The target is a bacterial HNH endonuclease, possibly a single domain of it, and the binder is an 86-residue miniprotein. All structures and outcomes here come from computational modelling, and none has been checked by experiment.

Target sequence: MTTNYTNTFIAVAPDCPVVVAEAPPVTATPTVAALQFELISEHPYEMTSDEILFAVHAIRNSISEAERAVGWERFFAKDQACLRASPLGKRYGWGTHHDADGRVALHGIGTPEYDRLAYRTDITHKAAMRSSRA

Starting design: YYEDEDLVYLFSFKAEIKGYTVTLDLYREKDPSSKKPYYITISQGSKTGSVMFSGSKRNLTQDEVYDLIDDNWDIVWEEAIEGLFQ

The two are predicted to dock like this:
Amino acid sequence: MTTNYTNTFIAVAPDCPVVVAEAPPVTATPTVAALQFELISEHPYEMTSDEILFAVHAIRNSISEAERAVGWERFFAKDQACLRASPLGKRYGWGTHHDADGRVALHGIGTPEYDRLAYRTDITHKAAMRSSRA
Amino acid sequence: YYEDEDLVYLFSFKAEIKGYTVTLDLYREKDPSSKKPYYITISQGSKTGSVMFSGSKRNLTQDEVYDLIDDNWDIVWEEAIEGLFQ
Repeated sequence: MTTNYTNTFIAVAPDCPVVVAEAPPVTATPTVAALQFELISEHPYEMTSDEILFAVHAIRNSISEAERAVGWERFFAKDQACLRASPLGKRYGWGTHHDADGRVALHGIGTPEYDRLAYRTDITHKAAMRSSRA
Repeated sequence: YYEDEDLVYLFSFKAEIKGYTVTLDLYREKDPSSKKPYYITISQGSKTGSVMFSGSKRNLTQDEVYDLIDDNWDIVWEEAIEGLFQ
């Protein structure tokens, strides 16, 4: 199984509460969204969705380099939450662009880069999940 | 339930998970070839969170949806429901 998208822009949720993207809050124990933000914003187009999700899992569970191959196999033996449901797009105003190789970068609402991607007609468009019921 | 152009509503049920009484709604992506078939909303009253899982099964039972949320509570709490039930 894989969580990867390719040639896809995932726009912010229709009910995303911010008009300018903002970093997730810094807390004593970093949240999943905060770790995702750090990994993706520091490594644009370097990691696939699968790699990002596993990296967050490895950090939060203290998985060593020696255990990464077994840890990866165990992690993806179960269904895993996708970036489309992440607070990054639902709450904090970050679109994700998944390139032809499935590698991910963040683009914040309120920037020209976001708008350029949101209006491209040659890629798949999805929206992050809404936080409230219709 | 939740309406979206690329999701199909399947069913809802009430459950008690980690001390919360919640309503779970299951959706799947319309594209039958999608590797991300499951979107689940979790709600209490007007408060709603959501999570989407990637998996190979096209049909889940109520017990399987419950187990998926229960087994992944830390992610669901942070991604879907952080602050909604506090």

The binder's fourth strand lies along a target loop, with M52 and S54 making backbone hydrogen bonds to the target's C82 and Q80, and F53 resting against D79, Q80 and A81. On the binder's helix, I75 and E78 meet the target's V32, and E79 lies against P87. The binder's D4, D6 and E29 form salt bridges with the target's R84. Each variant is built on, and compared with, the working design, meaning the best so far.

What happens with P37K+E79Y+L84K? The variant ranks higher and becomes the working design. On the helix, Y79 keeps the glutamate's contacts with the target's P87 and K90, adds V32, A81, A85 and S86, and hydrogen-bonds to Q36. An aromatic ring plausibly suits this largely nonpolar patch. Previously without steady contacts, strand position 37 now touches the target's Y5, and loop position 84 hydrogen-bonds to the backbone of S131. The binder's K36 loses its hold on the target's T3 and N4. No single mutation can be given the credit.

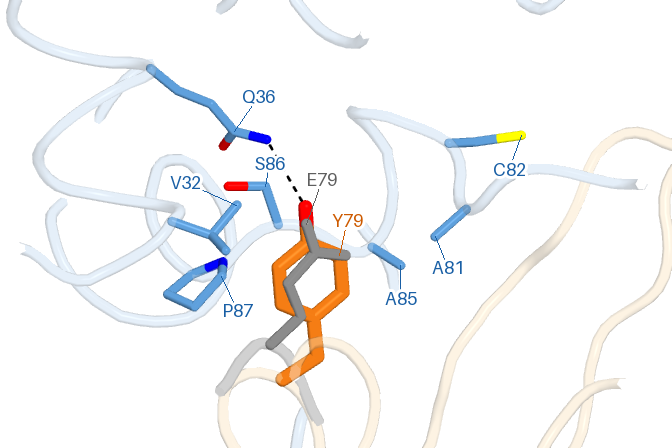
E79Y, with the old side chain in gray, the new one in orange, and target residues including V32, Q36, A85 and P87 in blue. Dashes in these pictures mark polar contacts in a single prediction; the discussion ignores those that don't recur across predictions.

How does S56N+E78R+K84V fare? It ranks far lower, and the model cannot place it reliably. The binder's E78 had a salt bridge with the target's R60, so arginine would put like charges together. Valine cannot make K84's side-chain hydrogen bond, and S56 had a backbone bond to the target's D79. Charge repulsion is a reasonable suspect, though not an isolated one.

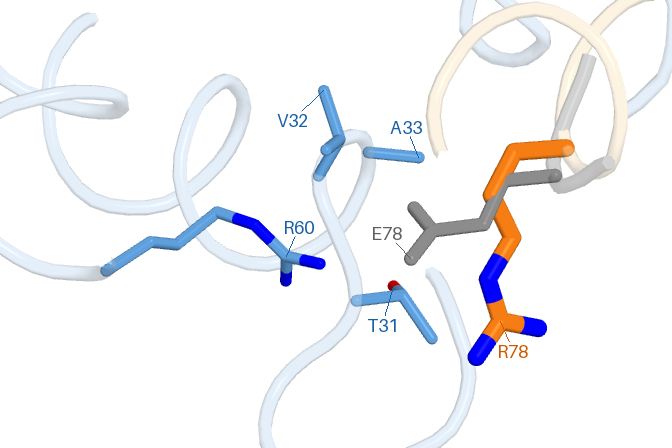
E78R beside the target's T31, V32, A33 and R60.

What about S50E+M52F, both on the fourth strand? The pair is predicted to be tolerated, ranking about the same, and is not carried forward. F52 preserves methionine's backbone pairing with the target's C82 and its contacts with R84 and M129. E50 gives up serine's side-chain hydrogen bonds to the target's K90 and R130 but gains a salt bridge with R133, perhaps an even exchange.

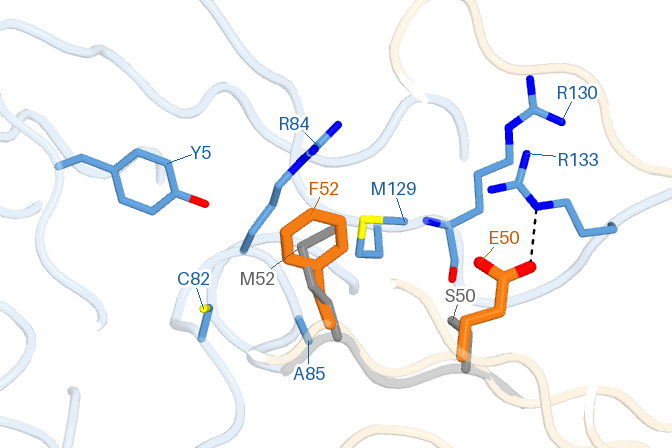
M52F and S50E among target residues including C82, R84, M129, R130 and R133.

Where does D31K+Y79T lead? By the model, this variant is much less likely to bind, and its position on the target is uncertain. The binder's loop residue D31 paired with the target's K126, which lysine would tend to repel. Threonine is too short to cover the patch beneath Y79. Either change could account for the drop.

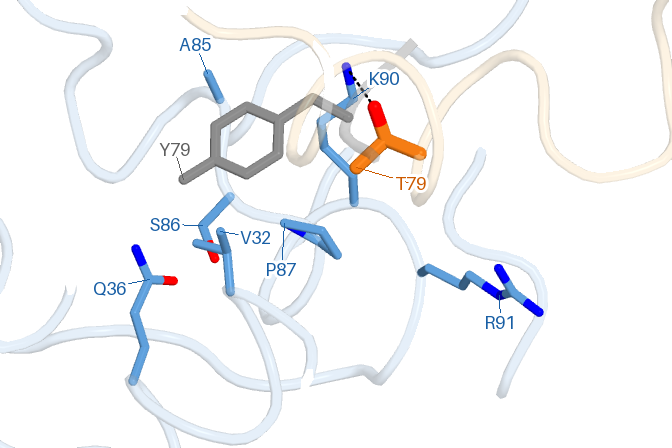
Y79T with target residues including V32, Q36, A85 and P87.

How does the model treat S54D+I75E+E78D? The variant underperforms badly in silico and yields no dependable complex. It places charges where the binder's S54 met the target's T3 and Q80, and where I75 lay against V32. Shortening E78 may also pull its acid away from the target's R60. Burying charge is generally costly, but these effects cannot be separated.

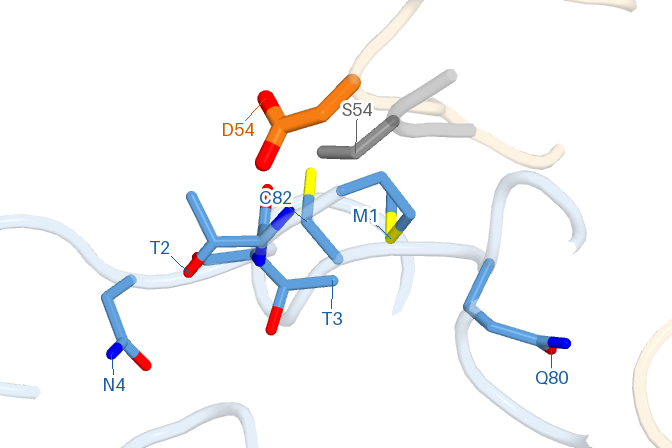
S54D near the target's M1 to N4, Q80 and C82.

What does Y2K+N72D do? It ranks about level, and the working design stays. The binder's loop residue Y2 only grazed the target's R130, and K2 finds no lasting partner. On the helix, residue 72 brushes the target's D79 and Q80 before and after. Such light contacts probably leave little to lose.

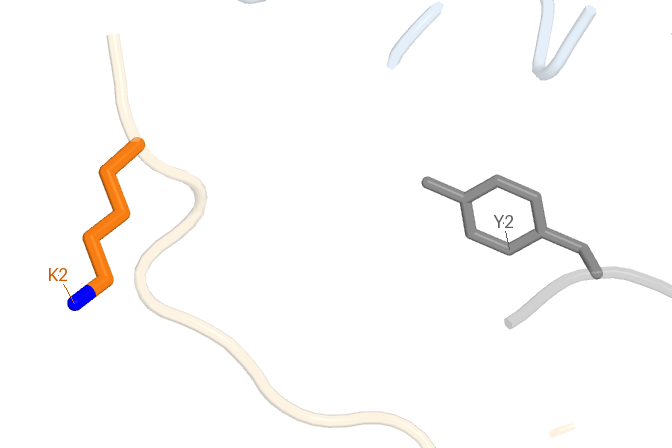
Y2K, with the old binder laid onto the new pose and no target residue near enough to draw.

And F53L by itself? It is predicted to be severely damaging, leaving no credible bound arrangement. F53 sits between the strand residues that pair with the target's backbone, and covers the target's D79, Q80 and A81. Leucine is also hydrophobic, so the ring's size and flat shape appear to matter.

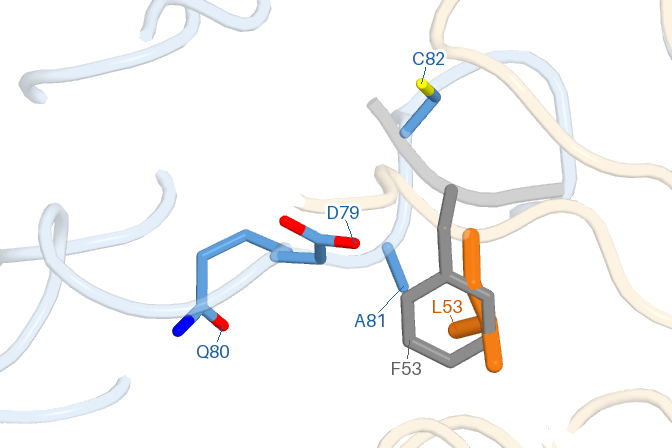
F53L laid onto the earlier design's pose, with the target's D79, Q80, A81 and C82.

What comes of M52Q+E82R+K84F? The variant ranks far lower, with no trustworthy placement. Glutamine puts a polar amide where the binder's M52 lay against the target's C82, R84 and M129. In the loop after the helix, R82 brings positive charge near the target's R91, and F84 cannot hydrogen-bond to S131 as lysine did. Any of these might contribute.

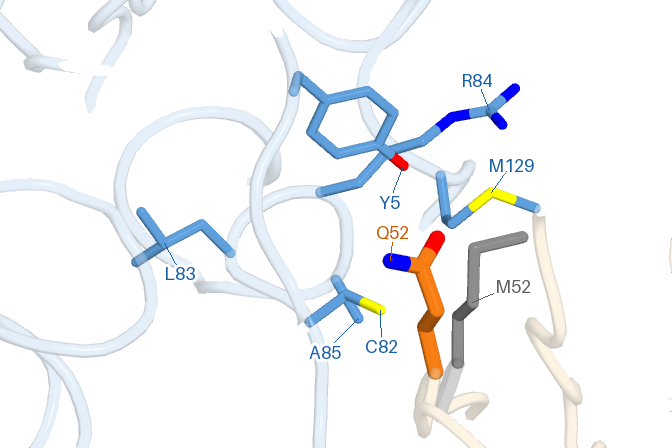
M52Q laid onto the earlier design's pose, with target residues including C82, R84 and M129.

What is the effect of D31H alone? It makes binding much less likely by the model, which no longer settles on a pose. Histidine removes the negative charge that faced the target's K126. Together with the earlier variant containing D31K, this suggests that the acid matters in this working design.

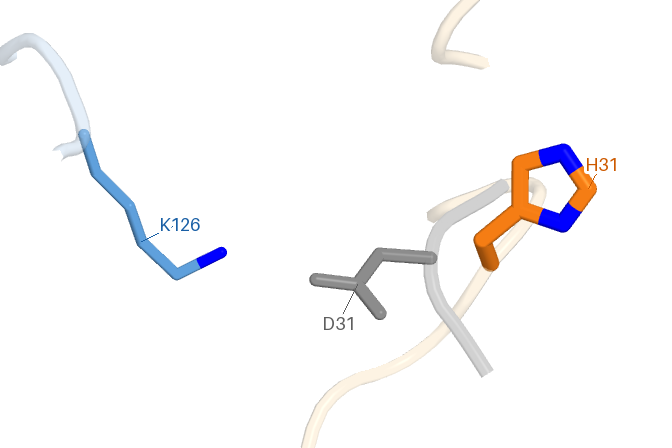
D31H laid onto the earlier design's pose, beside the target's K126.

How does E78Y compare? It ranks lower, and its binding geometry is unresolved. The binder's E78 touched the target's T31 and V32, hydrogen-bonded to the V32 backbone and paired with R60. Tyrosine offers surface and a hydroxyl but no negative charge, which may be what this site needs.

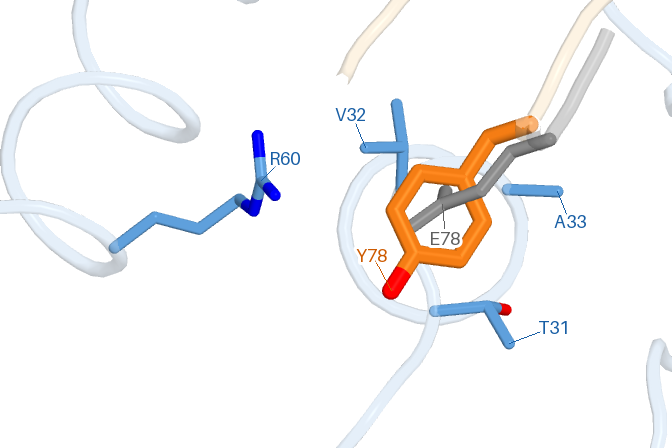
E78Y with the target's T31, V32, A33 and R60.

What follows from S54T+L68K+E78L? The combination is predicted to be heavily damaging, and no reliable complex emerges. Threonine adds a branch at binder position 54, close to the target's T3 and Q80. Lysine replaces a helix leucine that leaned on the target's D79, and L78 gives up the salt bridge with R60. Their shares of the loss are unclear.

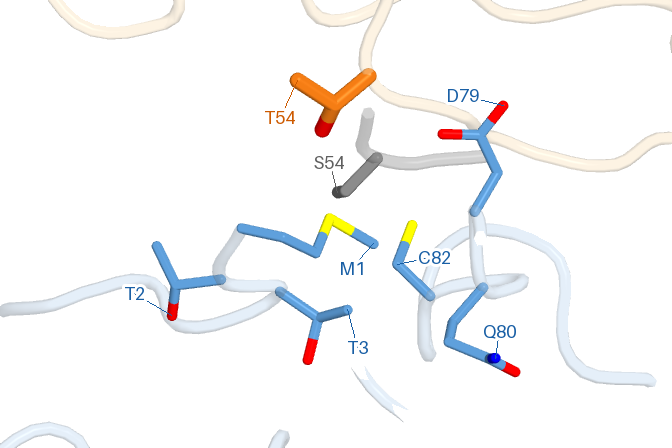
S54T near target residues including T3, D79, Q80 and C82.

Then what does E78L do alone? It underperforms in silico, again without a firm pose, though less severely than the preceding combination. Leucine could touch the target's V32 but cannot replace glutamate's polar bonds. The smaller loss suggests that S54T, L68K or both added a penalty of their own.

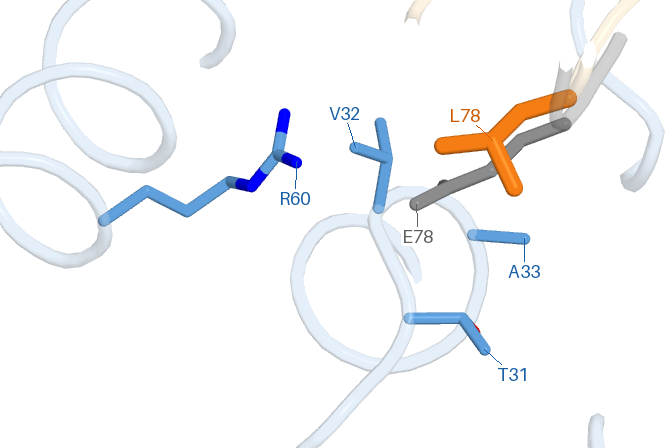
E78L beside the target's T31, V32, A33 and R60.

Where does M52N+G55N stand? It ranks lower, and the model is unsure where it sits. Asparagine is shorter and more polar than the binder's M52, and may cover the target's C82 and M129 poorly. That would fit with phenylalanine being tolerated there. However, replacing G55, a loop residue skimming the target's M1 and D79, could also be responsible.

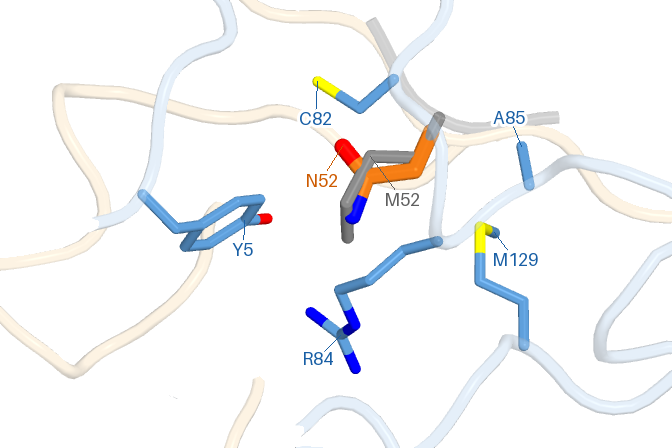
M52N with the target's Y5, C82, R84, A85 and M129.

What does the model make of S34N+L68S? The pair is predicted to be strongly advantageous and becomes the working design. Loop residue N34 lightly touches the target's Y5 as well as K126, which serine already grazed. On the helix, S68 only brushes the target's D79, where leucine pressed against it, and the binder's S56 loses its backbone bond to D79. A small polar residue may be a better neighbor for that acid, but the contacts do not explain so large a gain, and neither mutation is isolated.

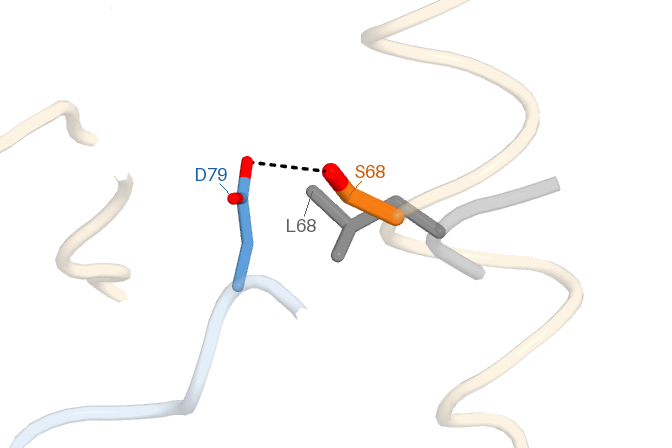
L68S beside the target's D79.

How does I75L turn out? It ranks far below the new working design. The binder's isoleucine lay against the target's V32, whereas leucine contacts A81 instead. Fresh contacts elsewhere, with the target's R130 and R133, do not compensate. Because these side chains are the same size, the precise fit against V32 seems to be what counts.

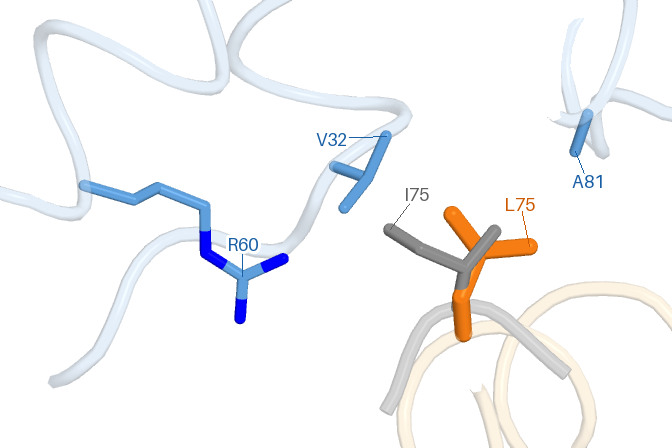
I75L among the target's V32, R60 and A81.

What about G55Y? By the model, it is much less likely to bind. The binder's glycine hardly reached the target's M1 and D79, while tyrosine rests against D79, and the binder's D25 gains a salt bridge with the target's R133. These added contacts do not explain the loss. This loop may need glycine's flexibility or lack of bulk, which would also fit the variant containing G55N.

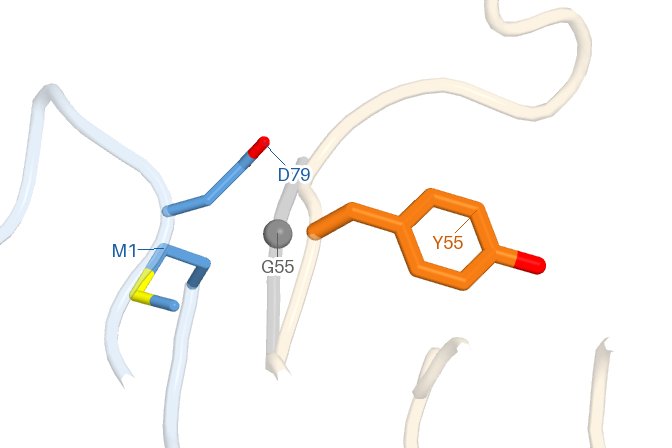
G55Y near the target's M1 and D79.

What results from T48S+F53H+K84S? The variant ranks far lower and cannot be positioned with confidence. The binder's strand residue T48 had only a glancing contact with the target's S131, whose backbone K84 bonded to. Histidine keeps a ring at position 53, but a smaller, more polar one. Given F53L, that mutation is a likely contributor, though the others may add to it.

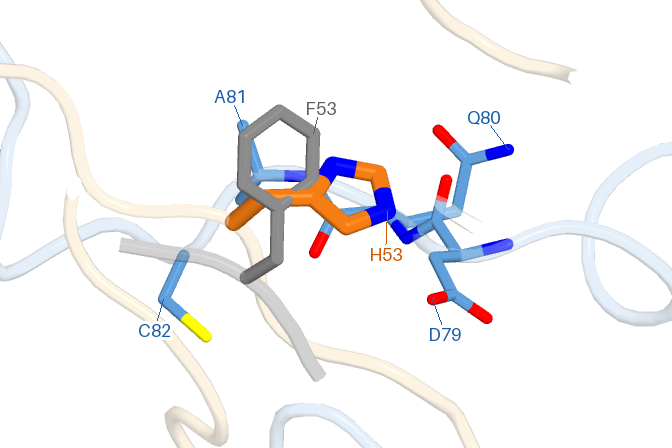
F53H laid onto the earlier design's pose, with the target's D79 to C82.

How does S54K+Y79L fare? It underperforms by a wide margin in silico, with no convincing pose. Lysine brings length and charge to the binder's contact with the target's T3 and Q80. Leucine lacks Y79's broad ring and its hydrogen bond to the target's Q36. Crowding and lost coverage are both plausible causes.

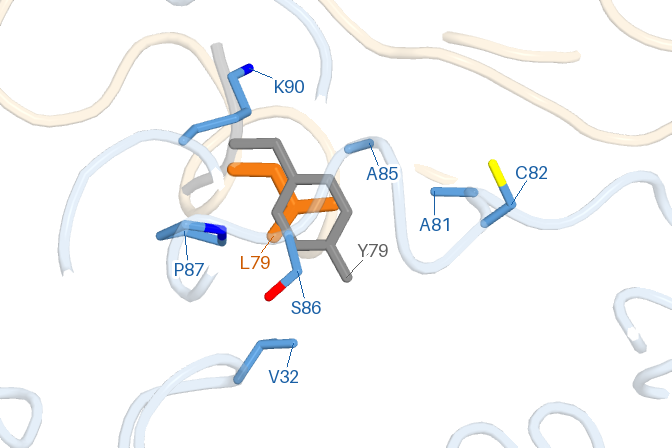
Y79L with target residues including V32, A81, A85 and P87.

And what does S54A do? It outperforms the working design in silico and is carried forward. Alanine keeps serine's contact with the target's T3 and the backbone pairing with Q80, so the hydroxyl appears dispensable. Elsewhere, the binder's Y2, D25 and N34 engage the target's R130, R133 and Y5, respectively. A preference for a small side chain would fit the variants with aspartate, threonine or lysine here, although all of those carried other mutations.

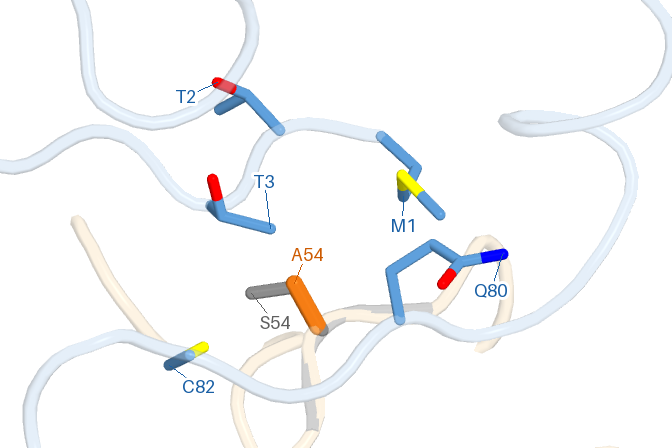
S54A with the target's M1, T2, T3, Q80 and C82.

The best design overall is therefore S34N+P37K+S54A+L68S+E79Y+L84K. It ranks far above the start, and its interface is predicted with confidence. In this model, the binder's S68 joins Y38 and N72 in hydrogen-bonding to the target's D79.

Final design: YYEDEDLVYLFSFKAEIKGYTVTLDLYREKDPSNKKKYYITISQGSKTGSVMFAGSKRNLTQDEVYDSIDDNWDIVWEYAIEGKFQ

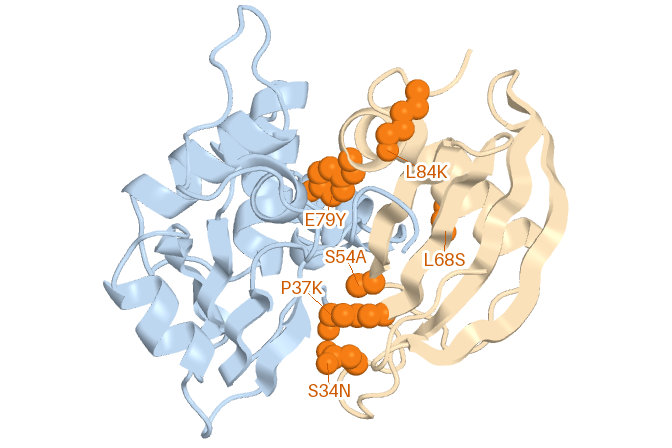
The whole final complex, with the target in pale blue, the binder in pale orange, and side chains that differ from the start as orange spheres.

For this target, the predictions favor a binder strand paired with the backbone of Q80 and C82. That strand does best with a large nonpolar residue at 52, phenylalanine at 53 and alanine at 54, followed by glycine at 55. On the binder's helix, they favor isoleucine at 75 against the target's V32 and glutamate at 78 facing R60. With less certainty, since these arrived in combinations, they favor tyrosine at 79 over the patch around the target's A85 and P87, serine at 68, asparagine at 34, and lysines at 37 and 84.

Around this core, the modelled binder offers acids to the target's basic R84, R91, K126 and R133. The binder's D31 also seems worth keeping, although its salt bridge is not among the final contacts. The predictions argue against removing the acid at 31 or 78, adding bulk at 54 or 55, putting polar residues at 52, or assuming that leucine can stand in for F53 or I75.